# Side-chain preferences of a nanobody against a MarR family regulator

The target is a DNA-binding MarR family transcriptional regulator from Burkholderiales: MQDRIERMKAEWAREYPELDSDVMATVGALLEAGQLLEKQRLIPFAAKFGLQKGEFDVLASLRRAGAPYELTPTNLYEAMLLTSSAMTSRLDRLERAGLVERRPDPADRRGVRVRLTAKGLDLINEILPKHVANEQDALARLDVAERKELDRLLGKLIQGLAPSREP

The starting binder is a 118-residue nanobody, numbered sequentially along its chain: ELQLVESGGGLVQAGGSLTVSCAASGFTFSSSYMHWSRQAPGKERELVATILKSGYTAYADTVKGRFTISRDNAKNTLYLQMNSLKPEDTAMYYCAREKPNKPLEDYWGQGTQVTVSG

Structure prediction before any mutation:
Amino acid sequence: MQDRIERMKAEWAREYPELDSDVMATVGALLEAGQLLEKQRLIPFAAKFGLQKGEFDVLASLRRAGAPYELTPTNLYEAMLLTSSAMTSRLDRLERAGLVERRPDPADRRGVRVRLTAKGLDLINEILPKHVANEQDALARLDVAERKELDRLLGKLIQGLAPSREP
Amino acid sequence: ELQLVESGGGLVQAGGSLTVSCAASGFTFSSSYMHWSRQAPGKERELVATILKSGYTAYADTVKGRFTISRDNAKNTLYLQMNSLKPEDTAMYYCAREKPNKPLEDYWGQGTQVTVSG
Repeated sequence: MQDRIERMKAEWAREYPELDSDVMATVGALLEAGQLLEKQRLIPFAAKFGLQKGEFDVLASLRRAGAPYELTPTNLYEAMLLTSSAMTSRLDRLERAGLVERRPDPADRRGVRVRLTAKGLDLINEILPKHVANEQDALARLDVAERKELDRLLGKLIQGLAPSREP
Repeated sequence: ELQLVESGGGLVQAGGSLTVSCAASGFTFSSSYMHWSRQAPGKERELVATILKSGYTAYADTVKGRFTISRDNAKNTLYLQMNSLKPEDTAMYYCAREKPNKPLEDYWGQGTQVTVSG
């Protein structure tokens, strides 16, 4: 939906004509597209399976790590990039659900390791193809060439904005 | 033709129990994940419970501990056992199956009304 963005452009063009309202609109559209994707597609998808989006992301990160599907909380935080200090709460909920287990880290008495249980592995394997279908449907307005151009443009933007450690 | 036919709704007193069921046909039931949703008058439809082909179940926080979803693959039937019913549980209850390539879009039955009095 571009009507909100176009209205904002017109408002700034009227109230402060010297501002580059085109660049403001581009940034606004990028942020809105990300928020709409998350709110309209990703959060509702995870909720169908009794998961918060952050919990789904933990399961997916562990699955992607390869057997034995285990990471430290620090590695999970880094792998997800968008994780907040709420990681402990996510792990508590996932462990209560029987989807992950935490074990003391033998190399660090204060540390833990997080691993998918058999139940968690079965769940994430069952829902990952559906997750991809949801993302494909979310991007269906873009053809293959448009998606590749978007990938290129987003790559340039990300490279220019952030060090690899954290935004 | 895909069909989802809910039954078993009715009027029940607060604190009571009720089981609703959904007869399914027109697709491979045993390989599908299914869910129950509900819609109270004037409110948005909400997910109540889901069951995956693996047997994994999940529940909305508002019904957790009181409701149980189950399935009988031999009878192509989905169940929702509702215990400790509250007036807030009053709603039309819908059986649903996801569309294969659009997992946020569902095939829905006509629904069965559950009314909790008192």

The site on the target is almost entirely helical. One stretch presents R41, P44, F45, K48 and F49, and another presents K119, L123, E126, I127, K130, A133, N134 and D137, so that hydrophobic side chains lie among charged ones.

Each round tests a mutation on the incumbent, the best design so far. All structures, and all gains, losses and neutral effects, are computed rather than measured.

## 1. E98L

Once E98L is introduced into CDR3, the binder is predicted to bind far more loosely. The glutamate packs against target K130 and forms a salt bridge with it, whereas the leucine variant cannot be placed reliably. Leucine cannot pair with a positive charge, a likely reason for the loss. E98 stays.

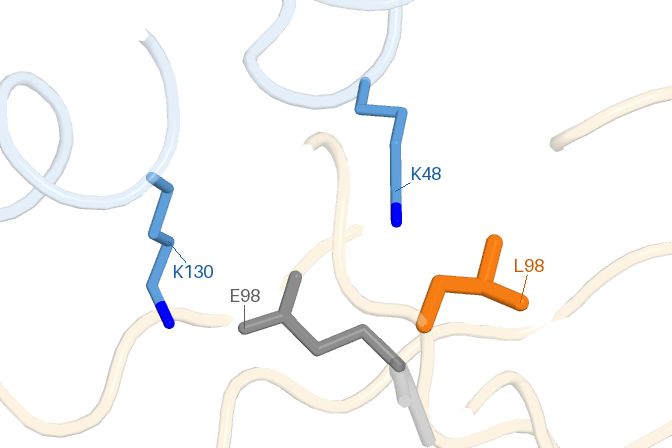
E98L laid onto the incumbent's pose, with the old side chain in gray, the new one in orange, and target K48 and K130 in blue. Throughout, dashed lines are the polar contacts of just the one model drawn; the text counts only contacts that most of the models share.

## 2. L104F

Given L104F in CDR3, the variant is expected to roughly equal the incumbent in binding. Both side chains rest against target R41, P44 and F45, and the ring exchanges target N134 for K48. Contacts are both gained and lost elsewhere, so the larger hydrophobic group seems to fit without net benefit. Leucine is retained.

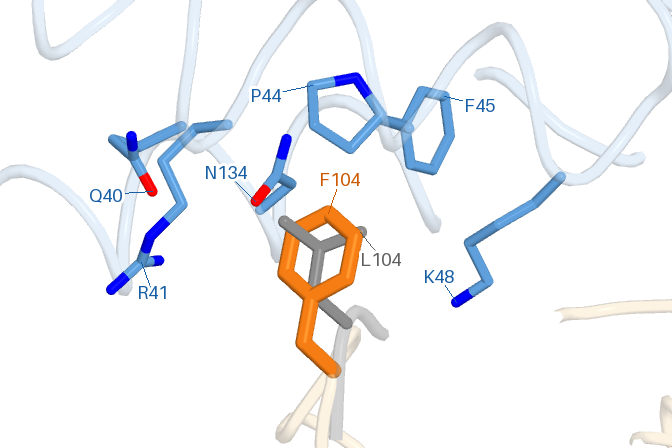
L104F beside target R41, P44, F45, K48 and N134.

## 3. P103D

The mutation modeled here is P103D in CDR3, and it appears to impair binding severely. Proline lies against target F45, A133 and N134, while its backbone hydrogen-bonds to target K48. No dependable complex emerges with aspartate, which may both loosen the loop and put a charge against a partly nonpolar surface. Proline stays.

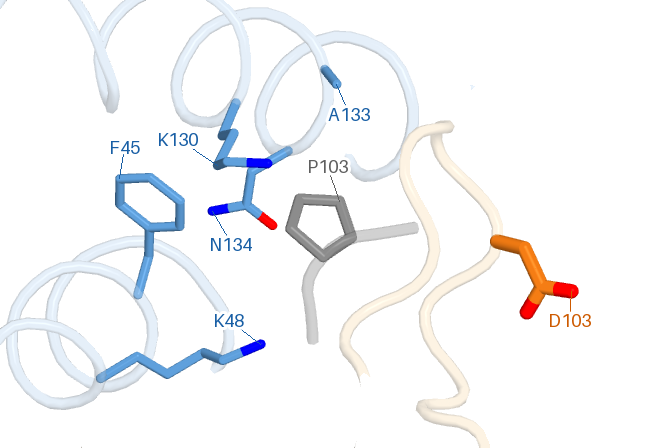
P103D overlaid on the incumbent's pose, with target F45, K48, K130, A133 and N134.

## 4. S54R

With S54R in CDR2, the binder is predicted to bind much as before. Serine hydrogen-bonds to target E126, whereas arginine simply leans against it. No salt bridge forms between them in the model, a reminder that neighboring opposite charges need not pair. The mutation is not carried forward.

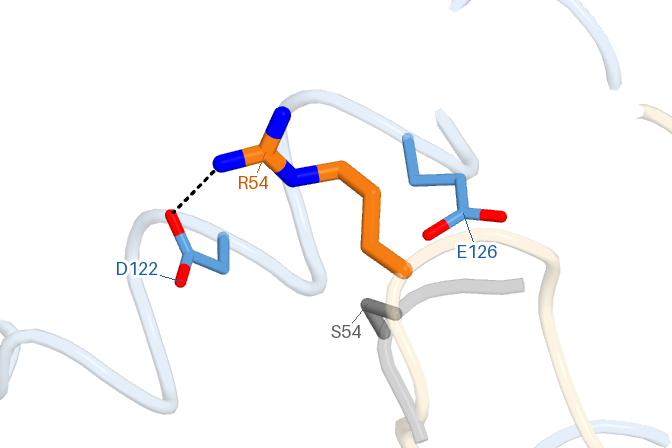
S54R near target D122 and E126.

## 5. L52V

Given L52V in CDR2, binding is expected to be about level with the incumbent's. Valine preserves leucine's contacts with target F49 and E126, suggesting that a shorter hydrophobic side chain suffices. Elsewhere, binder Y33 trades target K48 for E126, and binder D106 loses its salt bridge. L52 remains.

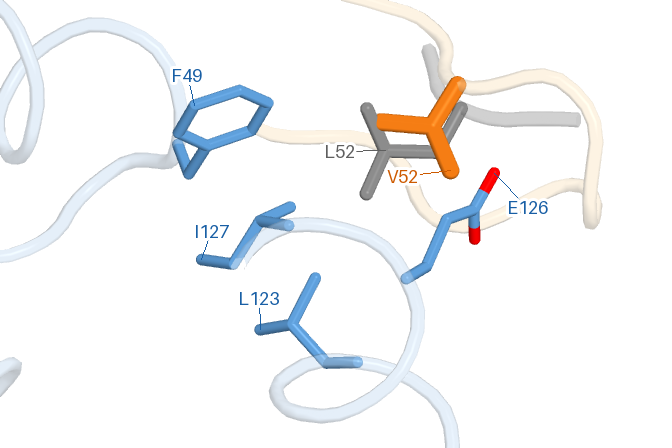
L52V among target F49, L123, E126 and I127.

## 6. L52N

In this case the model carries L52N, which appears to weaken binding greatly. Leucine's packing against target F49 and E126 gives way to an uncertain placement of the whole binder. Asparagine is close to leucine in size, and the smaller valine is tolerated, so polarity is the probable cause. The incumbent stands.

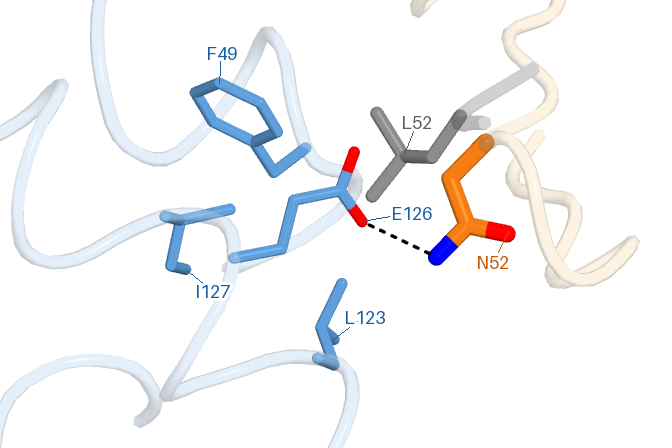
L52N with target F49, L123, E126 and I127.

## 7. D106Y

Once D106Y is made in CDR3, the binder is predicted to grip the target more tightly. The salt bridge to target K48 becomes a hydrogen bond. Binder Y33 leaves that lysine to pack on target E126 and hydrogen-bond to its backbone, and binder Y56 settles against target F49.

Similar shifts accompany the neutral L52V, so they do not clearly explain the gain. Tyrosine may suit lysine by offering both a polar group for its tip and a ring for its hydrocarbon stem. The variant becomes the incumbent.

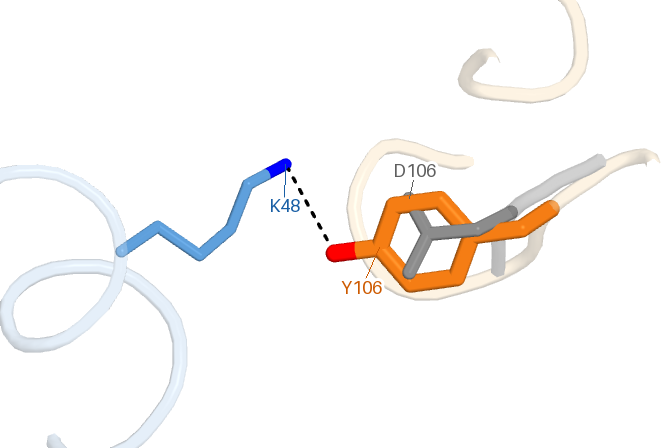
D106Y beside target K48.

## 8. Y56V

Given Y56V in CDR2, the variant is expected to fall far short of the incumbent in binding. Tyrosine spans target F49, K119 and L123 and hydrogen-bonds to the F49 backbone. Valine, for which no reliable arrangement is found, has no hydroxyl and presumably too little reach to cover this surface. Y56 is kept.

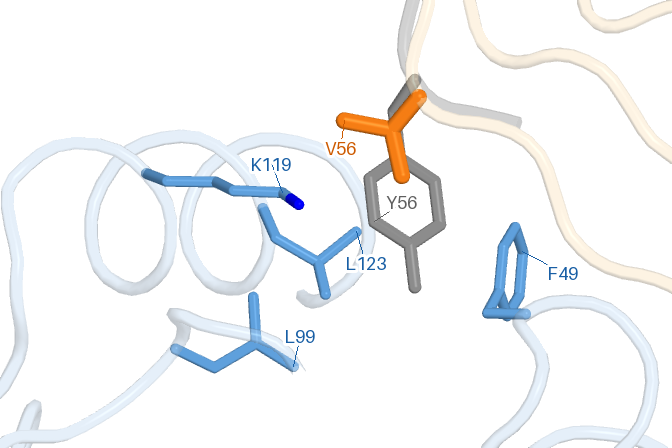
Y56V near target F49, K119 and L123.

## 9. L52K

The modeled change is L52K, and it appears to damage binding heavily. Leucine touches target F49 and E126, but the lysine variant has no well-defined position. Although a positive charge might seem to complement the glutamate, hydrophobic contact with the phenylalanine probably matters more. Leucine stays.

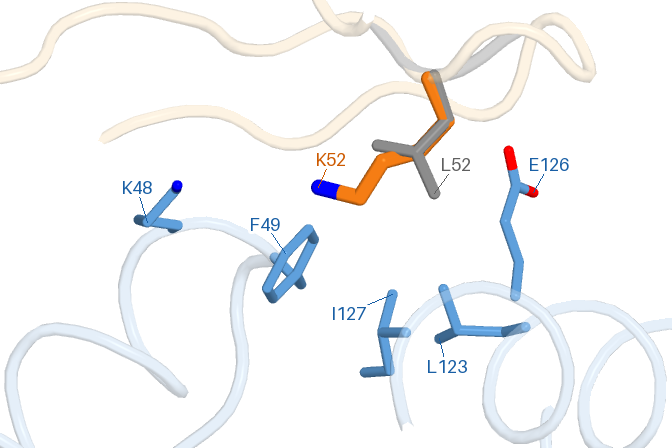
L52K superimposed on the incumbent's pose, with target K48, F49, L123, E126 and I127.

## 10. E98D

With E98D in place, the binder is predicted to bind more tightly. In the incumbent, the glutamate forms salt bridges with target K48 and K130. Aspartate keeps them, and binder Y106 gains packing against target K48. The shorter side chain may hold the same charge with less flexibility to lose on binding. E98D is carried forward with D106Y.

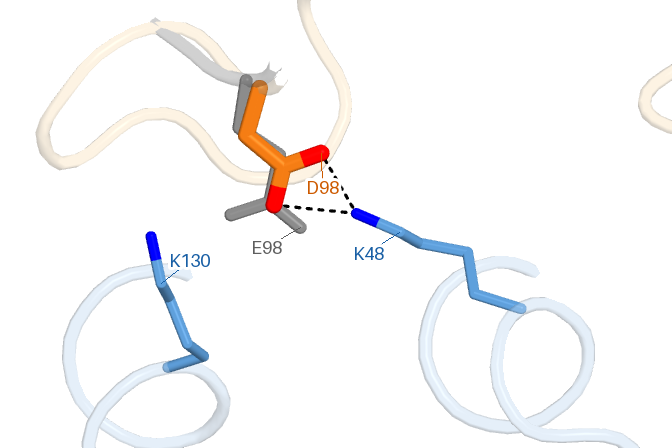
E98D with target K48 and K130.

## 11. L52R

Given L52R, binding is expected to drop far below the incumbent's. Where leucine sits against target F49 and E126, arginine yields no trustworthy complex. Together with asparagine and lysine, it suggests that this position rejects polar groups, whether charged or neutral. The mutation is discarded.

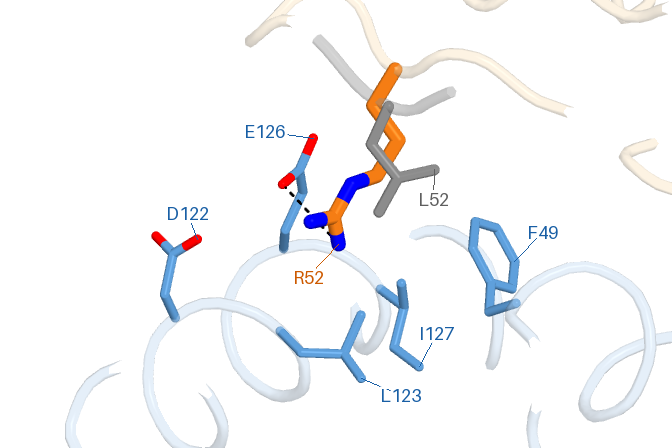
L52R among target F49, D122, L123, E126 and I127.

## 12. Y56E

What is modeled here is Y56E, and it appears to impair binding sharply. The variant cannot be positioned with confidence. Glutamate could in principle pair with target K119, but like valine it lacks the broad ring that also covers target F49 and L123, which may explain both results. Tyrosine remains.

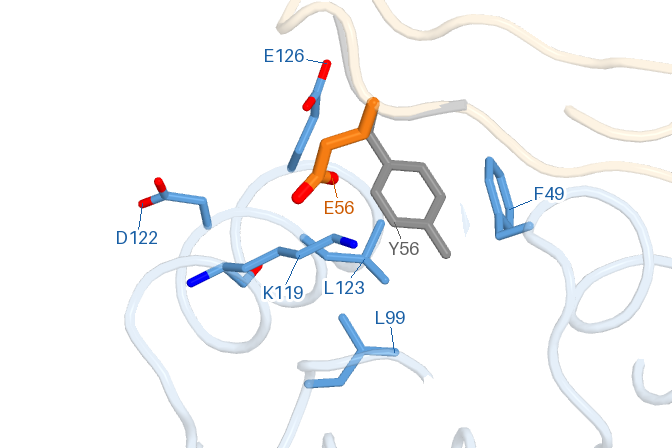
Y56E laid onto the incumbent's pose near target F49, K119, D122, L123 and E126.

## 13. Y33F

Once Y33F is introduced into CDR1, tighter binding is predicted. The ring still lies against target F49, E126 and K130. It gives up the hydrogen bond to the E126 backbone and now also reaches target I127. Nonpolar packing seems to be worth more here than a hydroxyl, which must shed water to enter an interface. Y33F joins the incumbent.

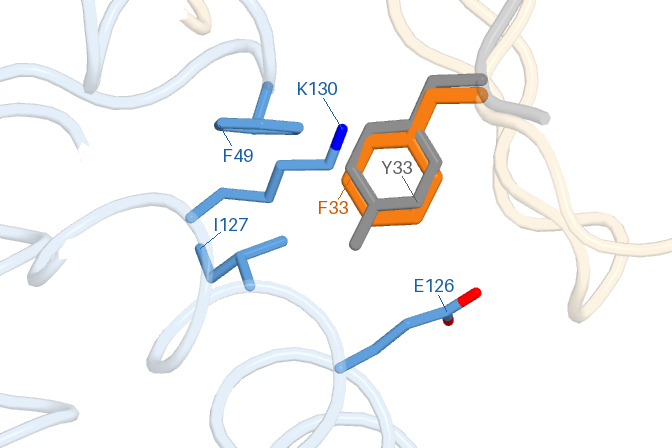
Y33F beside target F49, E126, I127 and K130.

## 14. P103W

Given P103W, the variant is expected to bind less well than the incumbent. Tryptophan keeps the backbone hydrogen bond to target K48 and the contacts with K130 and A133, but loses F45 and N134. Among other losses, binder D98 no longer pairs with target K130. The bulky ring probably disturbs a loop that compact proline seats well, and P103 is retained.

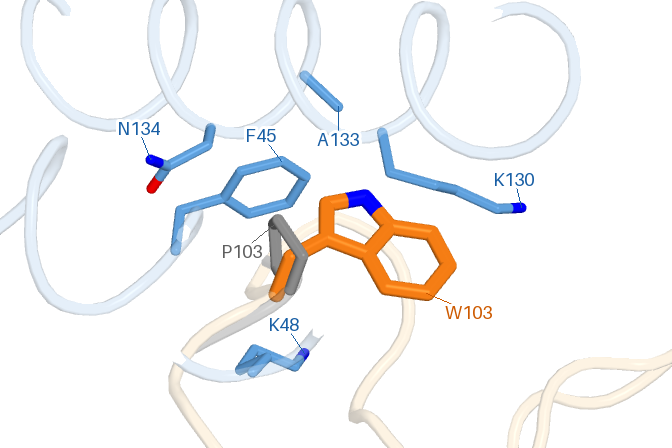
P103W with target F45, K48, K130, A133 and N134.

## 15. F33L

The model in this round carries F33L, which appears to reduce binding. Leucine still touches target F49 and K130 but no longer meets E126 or I127. Hydrophobicity alone thus seems insufficient without the breadth of a ring. F33 stays.

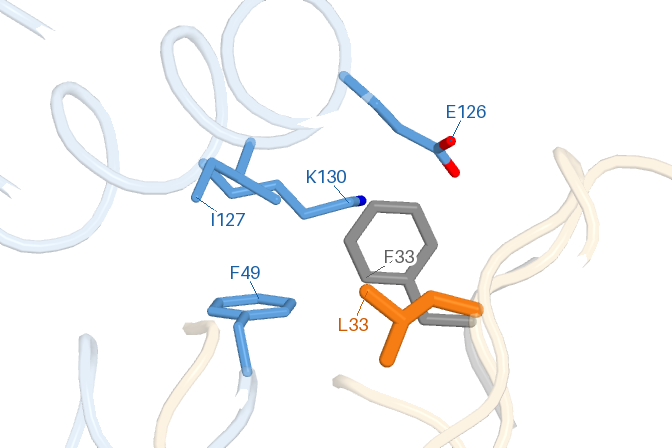
F33L near target F49, E126, I127 and K130.

## 16. L104Y

With L104Y, the binder is predicted to hold the target more loosely. Tyrosine keeps leucine's packing partners and adds hydrogen bonds to the backbone of target R41 and F45. However, binder P103 loses target K130 and A133, and binder Y56 no longer packs against target F49. Since phenylalanine is tolerated in an earlier background, accommodating the hydroxyl may cost more than its bonds return. Leucine is kept.

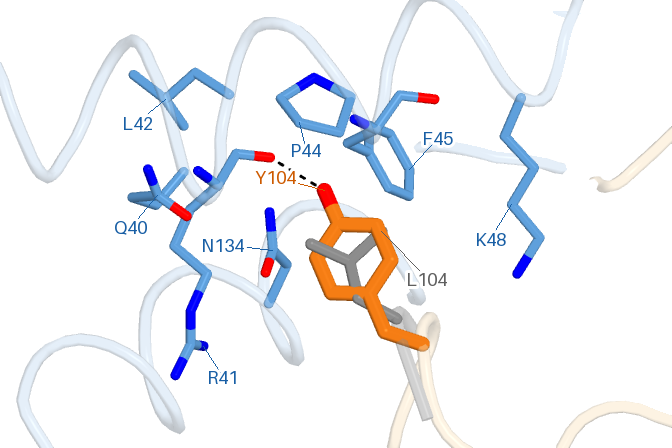
L104Y among target R41, P44, F45, K48 and N134.

## 17. D98N

Given D98N, the variant is expected to trail the incumbent in binding by a wide margin. Aspartate bridges target K48 and K130, whereas asparagine leaves the binding mode unresolved. Because the amide has nearly the same shape, the result points to the negative charge as the requirement, in agreement with E98L. D98 remains.

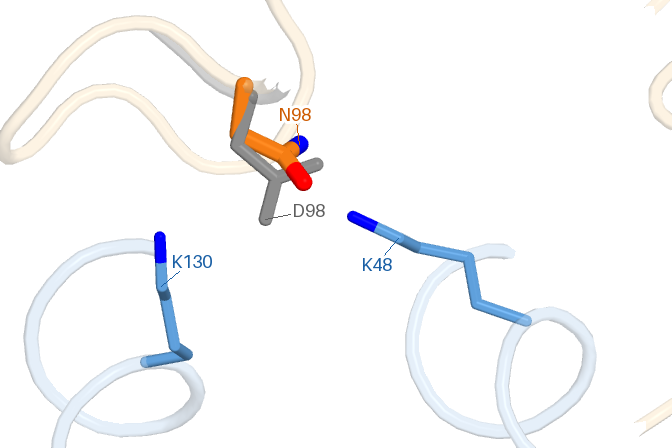
D98N overlaid on the incumbent's pose, with target K48 and K130.

## The final design and what the target favors

The best design combines Y33F, E98D and D106Y. It has a confidently modeled interface and is predicted to bind far better than the starting design.

Its sequence is: ELQLVESGGGLVQAGGSLTVSCAASGFTFSSSFMHWSRQAPGKERELVATILKSGYTAYADTVKGRFTISRDNAKNTLYLQMNSLKPEDTAMYYCARDKPNKPLEYYWGQGTQVTVSG

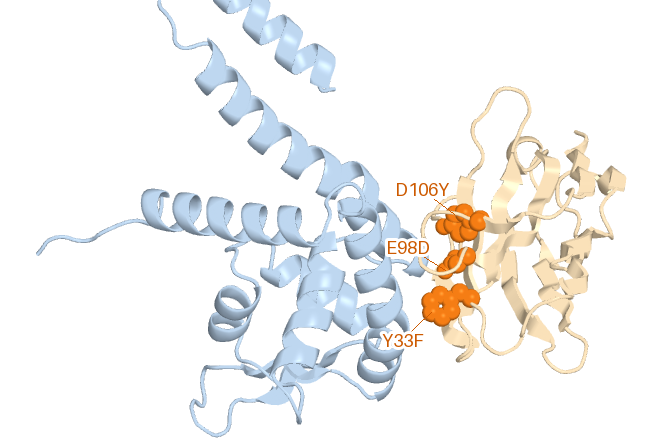
The final complex, with the target in pale blue, the binder in pale orange, and the side chains changed by Y33F, E98D and D106Y as orange spheres.

The predictions favor a binder that surrounds target F49 with nonpolar surface. Binder position 33 does best with phenylalanine, ahead of tyrosine or leucine. Position 52 needs an aliphatic residue such as leucine or valine, and position 56 favors tyrosine, with its ring and its hydrogen bond to the target backbone.

In CDR3, they favor a negative charge at 98, preferably aspartate, to pair with target K48 and K130. Tyrosine is preferred to aspartate at 106, where it packs against target K48 in the final model. Proline at 103 and leucine at 104 cover the region around target F45, with phenylalanine an acceptable alternative at 104.

The changes to avoid, on these predictions, are removing the charge at 98, placing polar or charged groups at 52, giving up the ring at 56, and replacing P103 with an acidic or bulky residue. Extra hydrogen bonds, as with tyrosine at 104, are not favored when packing elsewhere is lost.